Student: The target is a helix-turn-helix domain protein from Corynebacterium.

Target sequence: MDLEQRIDALERRLAALEAQQPSLENGIISFQGDVLLEGRAYQYAWTRPADHLTGDAFFESLERVSALAHPIRHAILARLLEGPASVNDLVDSGISSSGTAYHHLSALQSAGWVRKIHGTFEIPPARVIPLLTIIAASEDNT

Starting minibinder: SNEEKFRRNLELAILTANELLENAGDDKEASATMTVDENGDVEIVVTIVGEYDSFELRIRLPRDGSSSQ

The predicted pose of the binder on its target:
């Protein structure tokens, strides 16, 4: 009756997970960071199967990564690494005009790199080390 | 002020921890802890562990502005 229907539903979910489950056969990707920014200490550790990253996650990352590819957005993020800032703070720092700042903050916010709280903007704590890791990985390694 | 910055940073850290716990998959073990040491410094740790993946975020916020007497 009710129990058999729940077992059937669980079996379907298990089969779907097993068919799509990333494998450790092709290894893992991990990164970590340990940084101090304006008195705030962040430690971050992250591990995922390589098959996960080369699968759907690869294409799902495009919008988040592409949002970083702009000089003004880099300047905004560099300022936010120092701490939260209002649009007026960004204008006073010479980063951009108010309208331009709102435009770029909206794009960064939509991509999850920035969050607005109490009239100011910040980089979510969980995104600080991932951001710095992307910067580090983009360096010329030779 | 230093007190305002501390309270804001603490609020943001707590919101982050709550979001991470809420968004963790049912197949993951997720936990968050907050501790306060003798100096008033706060540490928040979020750990999310699955069968093949793991995630840990640790945020330490110094209690600045020894609210002087």
């Amino acid at each position: 009756m009710d129990l058999e229907q729940r077992i059937d539903a669980l079996e379907r979910r298990l089969a779907a997970l097993e068919a799509q489950q990333p494998s450790l056969e092709n290894g893992i990707i991990s990164f970590q960071g340990d940084v101090l920014l304006e008195g705030r200490a962040y430690q971050y550790a992250w591990t995922r199967p390589a098959d996960h990253l080369t699968g759907d996650a690869f294409f799902e990352s495009l919008e988040r990564v592409s949002a970083l590819a702009h000089p003004i957005r880099h300047a905004i993020l560099a300022r936010l690494l120092e701490g939260p800032a209002s649009v007026n703070d960004l204008v006073d720092s010479g980063i951009s005009s108010s309208g331009t700042a709102y435009h770029h903050l909206s794009a960064l916010q939509s991509a999850g790199w920035v969050r607005k709280i109490h009239g100011t903007f910040e980089i979510p704590p969980a995104r600080v080390i991932p951001l710095l890791t992307i910067i580090a990985a983009s360096e010329d390694n030779t | 002020s230093n007190e305002e910055k501390f309270r804001r940073n603490l609020e943001l850290a707590i919101l982050t921890a709550n979001e991470l716990l809420e968004n963790a998959g049912d197949d993951k073990e997720a936990s968050a802890t907050m501790t306060v040491d003798e100096n008033g410094d706060v540490e928040i740790v979020v750990t999310i562990v699955g069968e093949y993946d793991s995630f840990e975020l640790r945020i330490r916020l110094p209690r600045d502005g020894s609210s002087s007497q």

Tutor: Every structure and binding outcome here comes from computation rather than experiment.

Student: How does the binder substitution D53P compare with the start, our baseline?

Tutor: It is predicted to bind worse. In a binder loop, Asp53 rests against the target's Arg48 and forms a salt bridge with it. With proline, the binder has no reliable placement. Lost charge or a constrained backbone just before strand 3 could be responsible.

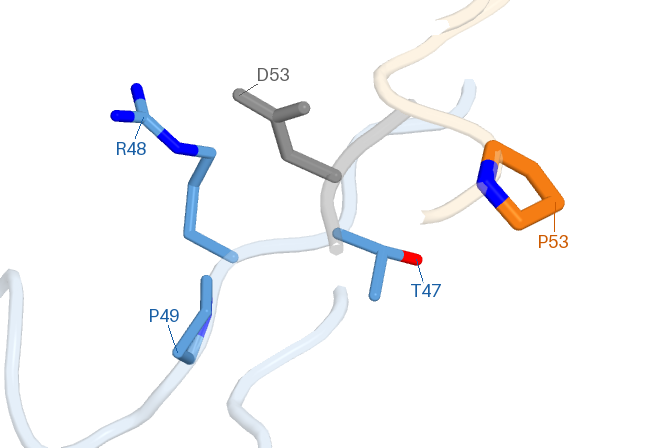
D53P laid onto the baseline pose, with the old side chain gray, the new one orange, and target Thr47, Arg48 and Pro49 blue. The close-ups each come from a single predicted structure, whose polar contacts are dashed; the text follows the consensus of the predictions, so the two can differ.

Student: What about E11D, in the binder's first helix?

Tutor: It is predicted to be tolerated, and the baseline stays. Glu11 lies against target His118 and hydrogen bonds to it, while the shorter aspartate hardly reaches it. That contact appears to contribute little.

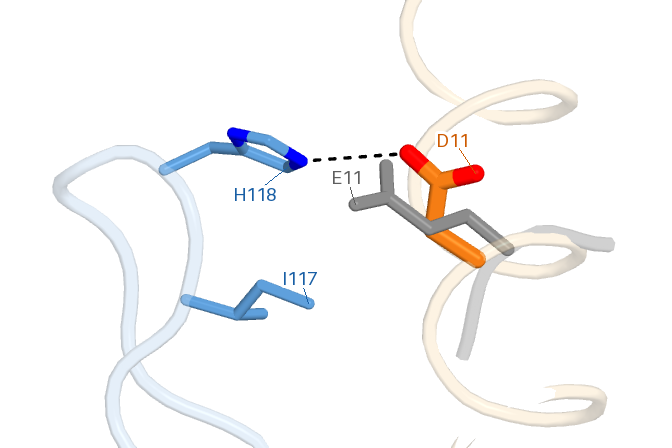
E11D beside target Ile117 and His118.

Student: And L57P, in strand 3?

Tutor: This variant is predicted to bind worse. Leu57 touches target Ala126, and its neighbours in the binder pair their backbones with a target strand. Proline leaves the binding arrangement uncertain, plausibly because it removes a hydrophobic contact and distorts the strand.

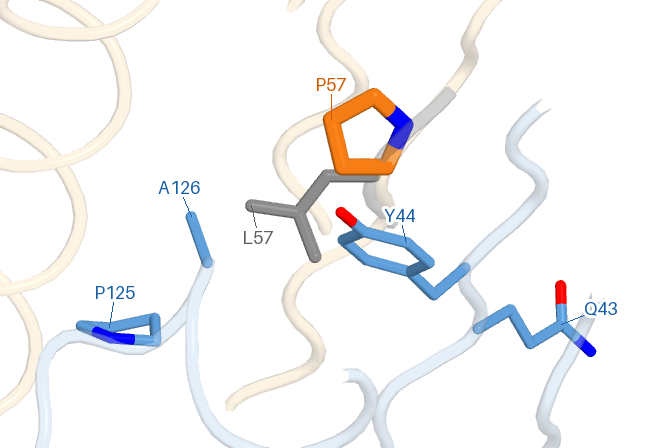
L57P on the baseline pose, with target Gln43, Tyr44, Pro125 and Ala126.

Student: What does F55L do on the same strand?

Tutor: It is predicted to bind better and becomes the baseline. Phe55 contacts the target's Tyr44, whereas leucine reaches both Tyr44 and Trp46. A branched aliphatic side chain may fit against those rings more easily than another ring does.

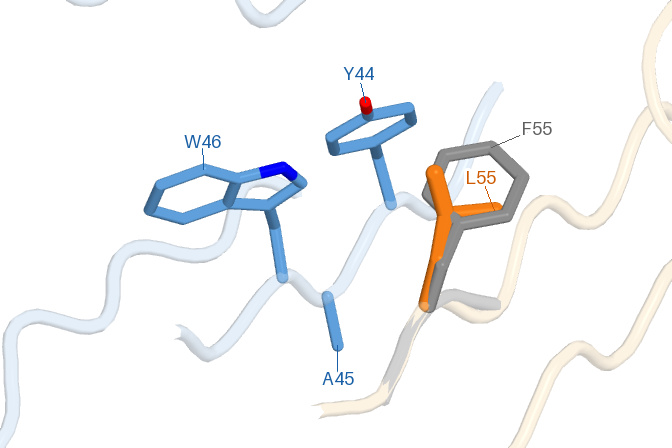
F55L with target Tyr44, Ala45 and Trp46.

Student: How does D53S fare?

Tutor: Predicted binding is about the same, so Asp53 stays. Serine gives up the salt bridge but still rests against target Arg48, suggesting that the negative charge is dispensable.

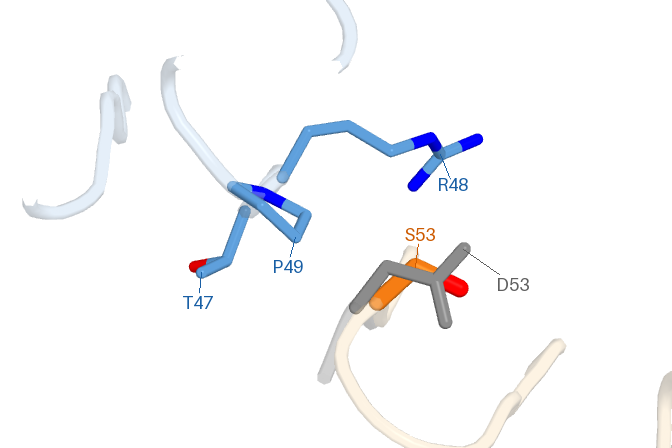
D53S near target Thr47, Arg48 and Pro49.

Student: What about P62F, in the loop after strand 3?

Tutor: It is predicted to be advantageous and is carried forward. Pro62 touches only Gly39 of the target. Phenylalanine spreads across Gly39, Arg40 and Ala41 and makes a backbone hydrogen bond to Gly39, possibly using the amide hydrogen that proline lacks. Elsewhere, binder Lys5 gains a salt bridge to target Glu38, and binder Ser67 meets target Leu36.

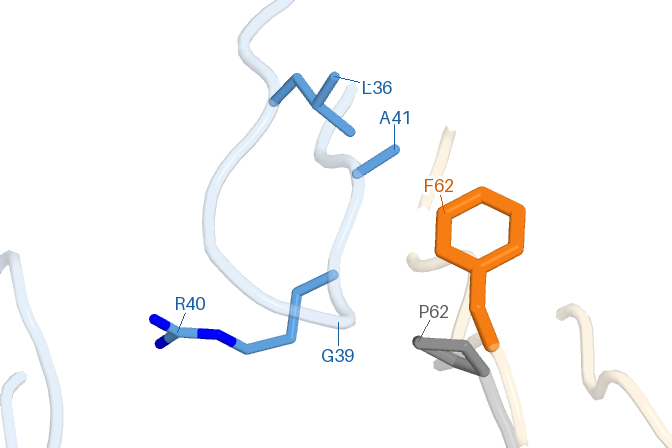
P62F with target Leu36, Gly39, Arg40 and Ala41.

Student: What happens with L15Q and L57A together?

Tutor: The pair is predicted to bind far worse. Leu15, in helix 1, only grazes target Arg115 and Ile117, while Leu57 sits against target Tyr44 and Ala126. The variant cannot be placed with confidence. Losing hydrophobic bulk at 57 is a plausible cause, but the two effects cannot be separated.

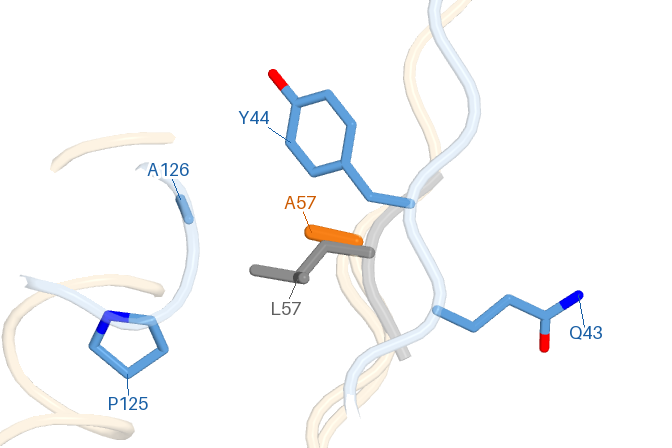
L57A among target Gln43, Tyr44, Pro125 and Ala126.

Student: And E19A with R58P?

Tutor: That combination is predicted to be severely damaging, with no dependable bound structure. Glu19 in helix 1 forms a salt bridge with target Arg115, which alanine cannot do. Arg58 lies along target Gln43 and pairs with its backbone, which proline would probably disrupt. Either substitution, or both, could be to blame.

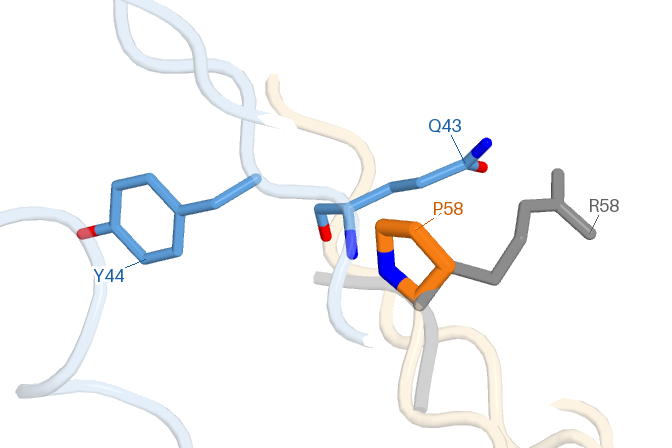
R58P on the baseline pose, beside target Gln43 and Tyr44.

Student: How about L15I with L57Y?

Tutor: They are predicted to be tolerated, leaving the baseline unchanged. Ile15 contacts target Ile117 and His118, and Tyr57 trades the target's Tyr44 and Ala126 for Arg40, Tyr42 and Pro125. The binder sits differently, however, so this does not show that tyrosine fits where leucine does.

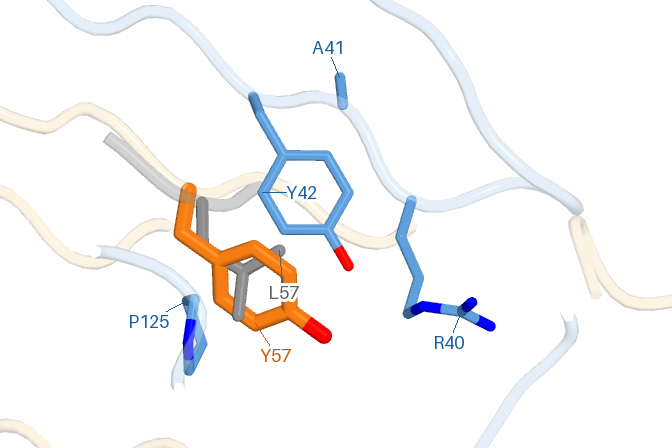
L57Y with the old binder laid onto the new pose, near target Arg40, Ala41, Tyr42 and Pro125.

Student: What does L55A do?

Tutor: It is predicted to bind about as well, and Leu55 is retained. Leucine nestles against target Tyr44 and Trp46, while alanine only brushes those residues and Ala45. The contacts do not explain why this costs so little. Perhaps leucine's advantage over phenylalanine owes more to removing the ring than to reaching Trp46.

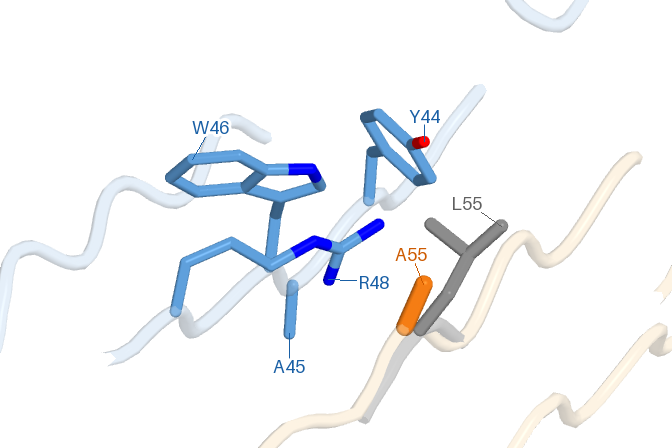
L55A with target Tyr44, Ala45, Trp46 and Arg48.

Student: And D53I?

Tutor: This one is predicted to bind worse. Isoleucine still touches target Arg48, without the salt bridge, and binder Leu55 loses contact with target Trp46. Since uncharged serine is tolerated, the likelier problem is a bulky, beta-branched side chain in this loop.

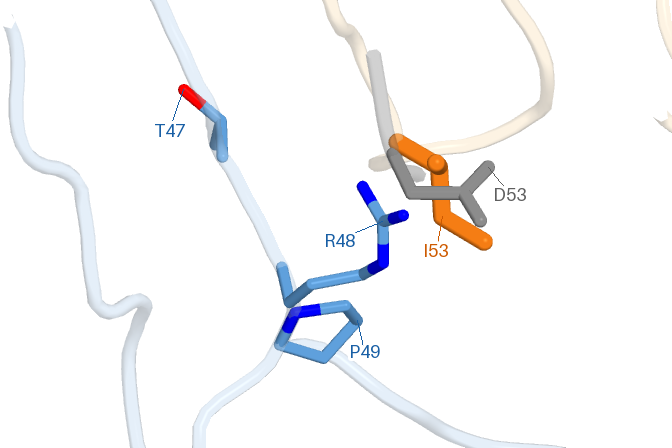
D53I beside target Thr47, Arg48 and Pro49.

Student: What about Y52D, next door?

Tutor: It is predicted to be tolerated, without replacing the baseline. Tyr52 spans the target's Pro22, Leu24 and Pro49, and aspartate keeps only Pro49. Covering this nonpolar patch seems optional.

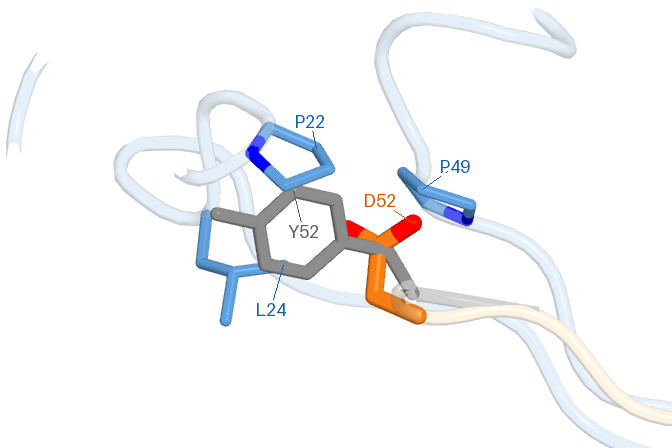
Y52D with target Pro22, Leu24 and Pro49.

Student: How does T16V fare, in helix 1?

Tutor: It is predicted to bind far worse. Thr16 contacts target Pro125 and Ala126; valine keeps only Pro125, and binder Leu12 loses its contact with target Arg115. Valine is nearly the same shape, with a methyl replacing the hydroxyl, so that polar group may matter. The modest contact changes alone hardly explain so large a drop.

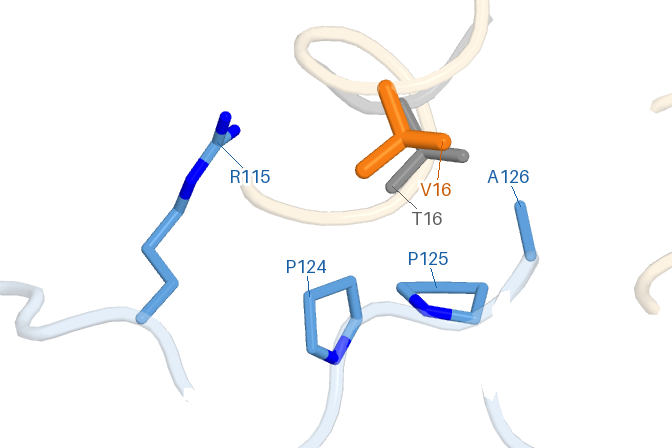
T16V among target Arg115, Pro124, Pro125 and Ala126.

Student: What about Y52W combined with F62Q?

Tutor: Together they are predicted to be damaging. Trp52 keeps target Leu24 and Pro49 but not Pro22. Gln62 has no lasting target contact, giving up the packing and backbone bond that Phe62 makes. Binder Lys5, Leu55 and Ser67 also lose target Glu38, Trp46 and Leu36, respectively. Much of this reverses the gains of P62F, though Trp52 may contribute too.

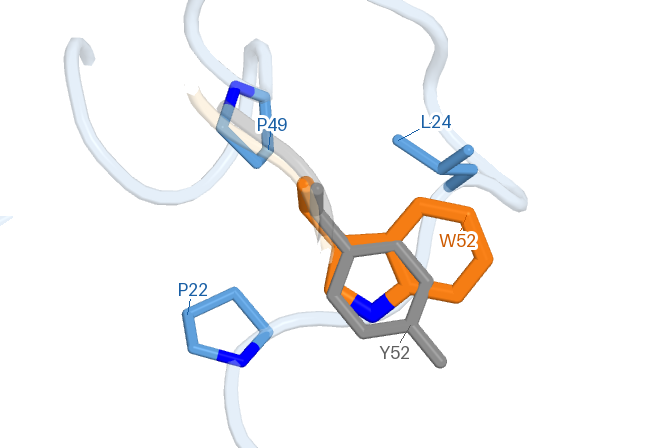
Y52W near target Pro22, Leu24 and Pro49.

Student: And I59M, in strand 3?

Tutor: This variant is predicted to bind better and becomes the baseline. Both side chains lie against target Tyr42 and Pro125. Binder Lys5 gains packing against target Glu38, while binder Asn9 and Leu61 lose target Arg40. Flexible, unbranched methionine may settle in more comfortably, but the contacts give no clear explanation.

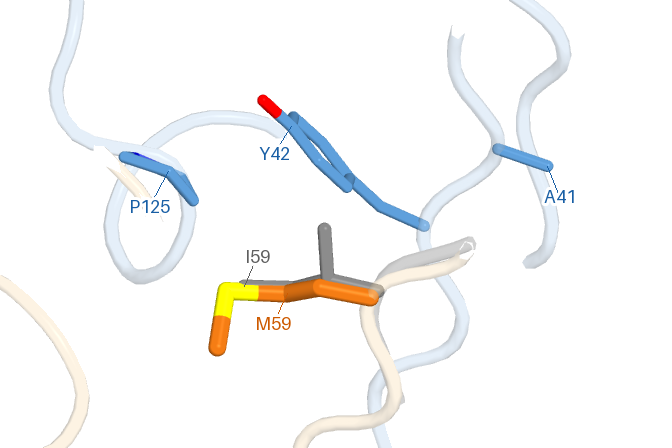
I59M with target Ala41, Tyr42 and Pro125.

Student: What does L57K do?

Tutor: It is predicted to be severely damaging. Leucine lies against target Tyr44 and Ala126, whereas with lysine no convincing complex emerges. Burying a charge against that largely nonpolar surface is probably costly.

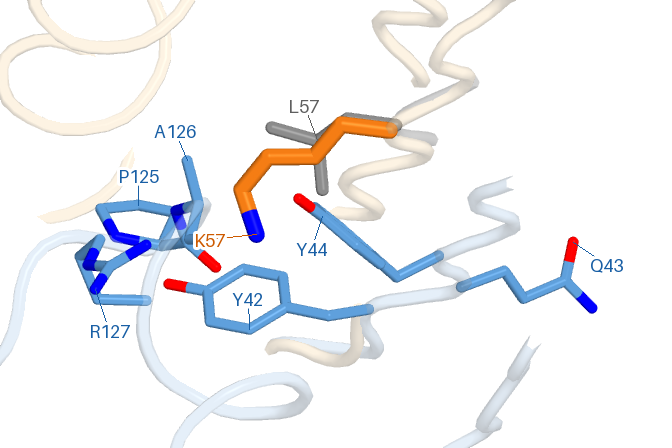
L57K on the baseline pose, with target Tyr42, Gln43, Tyr44, Pro125, Ala126 and Arg127.

Student: How about L12S with G65S?

Tutor: The pair is predicted to bind better, and both are kept. In helix 1, Leu12 leans on the target's Arg115, Glu122 and Pro125; serine instead hydrogen bonds to Arg115 and Glu122. In the loop, Ser65 loses the backbone bond that glycine makes to target Gly39. Binder Phe62 gains target Leu36, and binder Lys5 loses its packing against target Glu38 while keeping the salt bridge. A hydroxyl plausibly suits the charged residues facing position 12, but neither substitution is assessed alone.

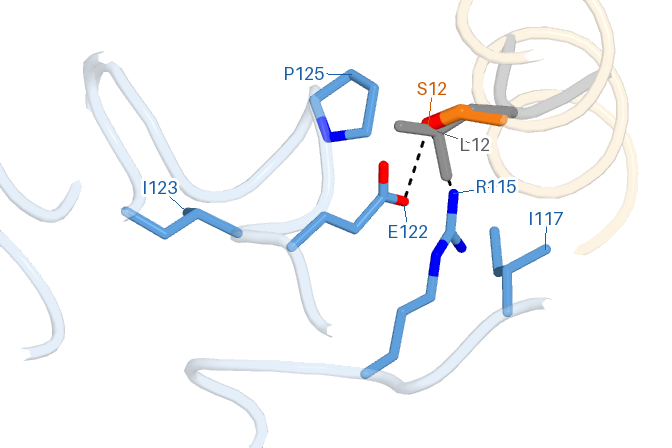
L12S among target Arg115, Ile117, Glu122, Ile123 and Pro125.

Student: Which design ranks best overall?

Tutor: The one carrying L12S, F55L, I59M, P62F and G65S. It is predicted to bind far better than the start, with a confidently modelled interface.

Its sequence: SNEEKFRRNLESAILTANELLENAGDDKEASATMTVDENGDVEIVVTIVGEYDSLELRMRLFRDSSSSQ

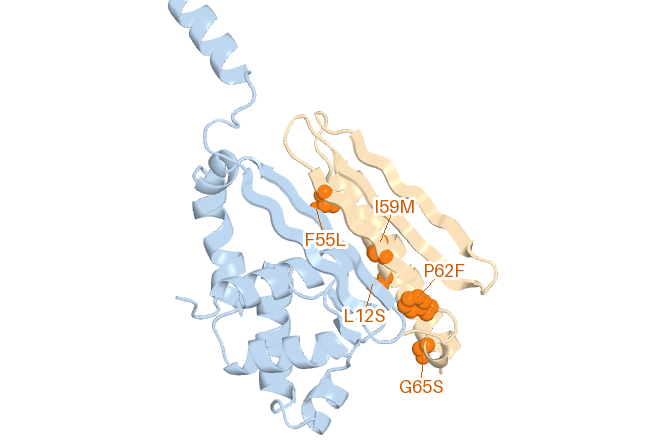
The final complex, with the target pale blue, the binder pale orange and side chains that differ from the start as orange spheres.

Student: What does this target want from a binder?

Tutor: The predictions favor a strand that pairs with the target's own, joining the backbones of binder Ser54, Glu56, Arg58 and Arg60 to target Thr47, Ala45, Gln43 and Ala41. Hydrophobic side chains accompany it: Leu57 against target Tyr44 and Ala126, Met59 against target Tyr42 and Pro125, and Phe62 over the target's Gly39 loop. Binder position 55 accepts leucine or alanine.

On helix 1, they favor small hydroxyl-bearing residues. In the best design, Thr16 and Ser12 both hydrogen bond to target Arg115, which also forms a salt bridge with binder Glu19, although the support for Ser12 comes from a paired substitution. Binder positions 11 and 52 appear more forgiving, and 53 takes aspartate or serine.

The predictions argue against proline in or just before the pairing strand, lysine at 57, isoleucine at 53 and valine at 16.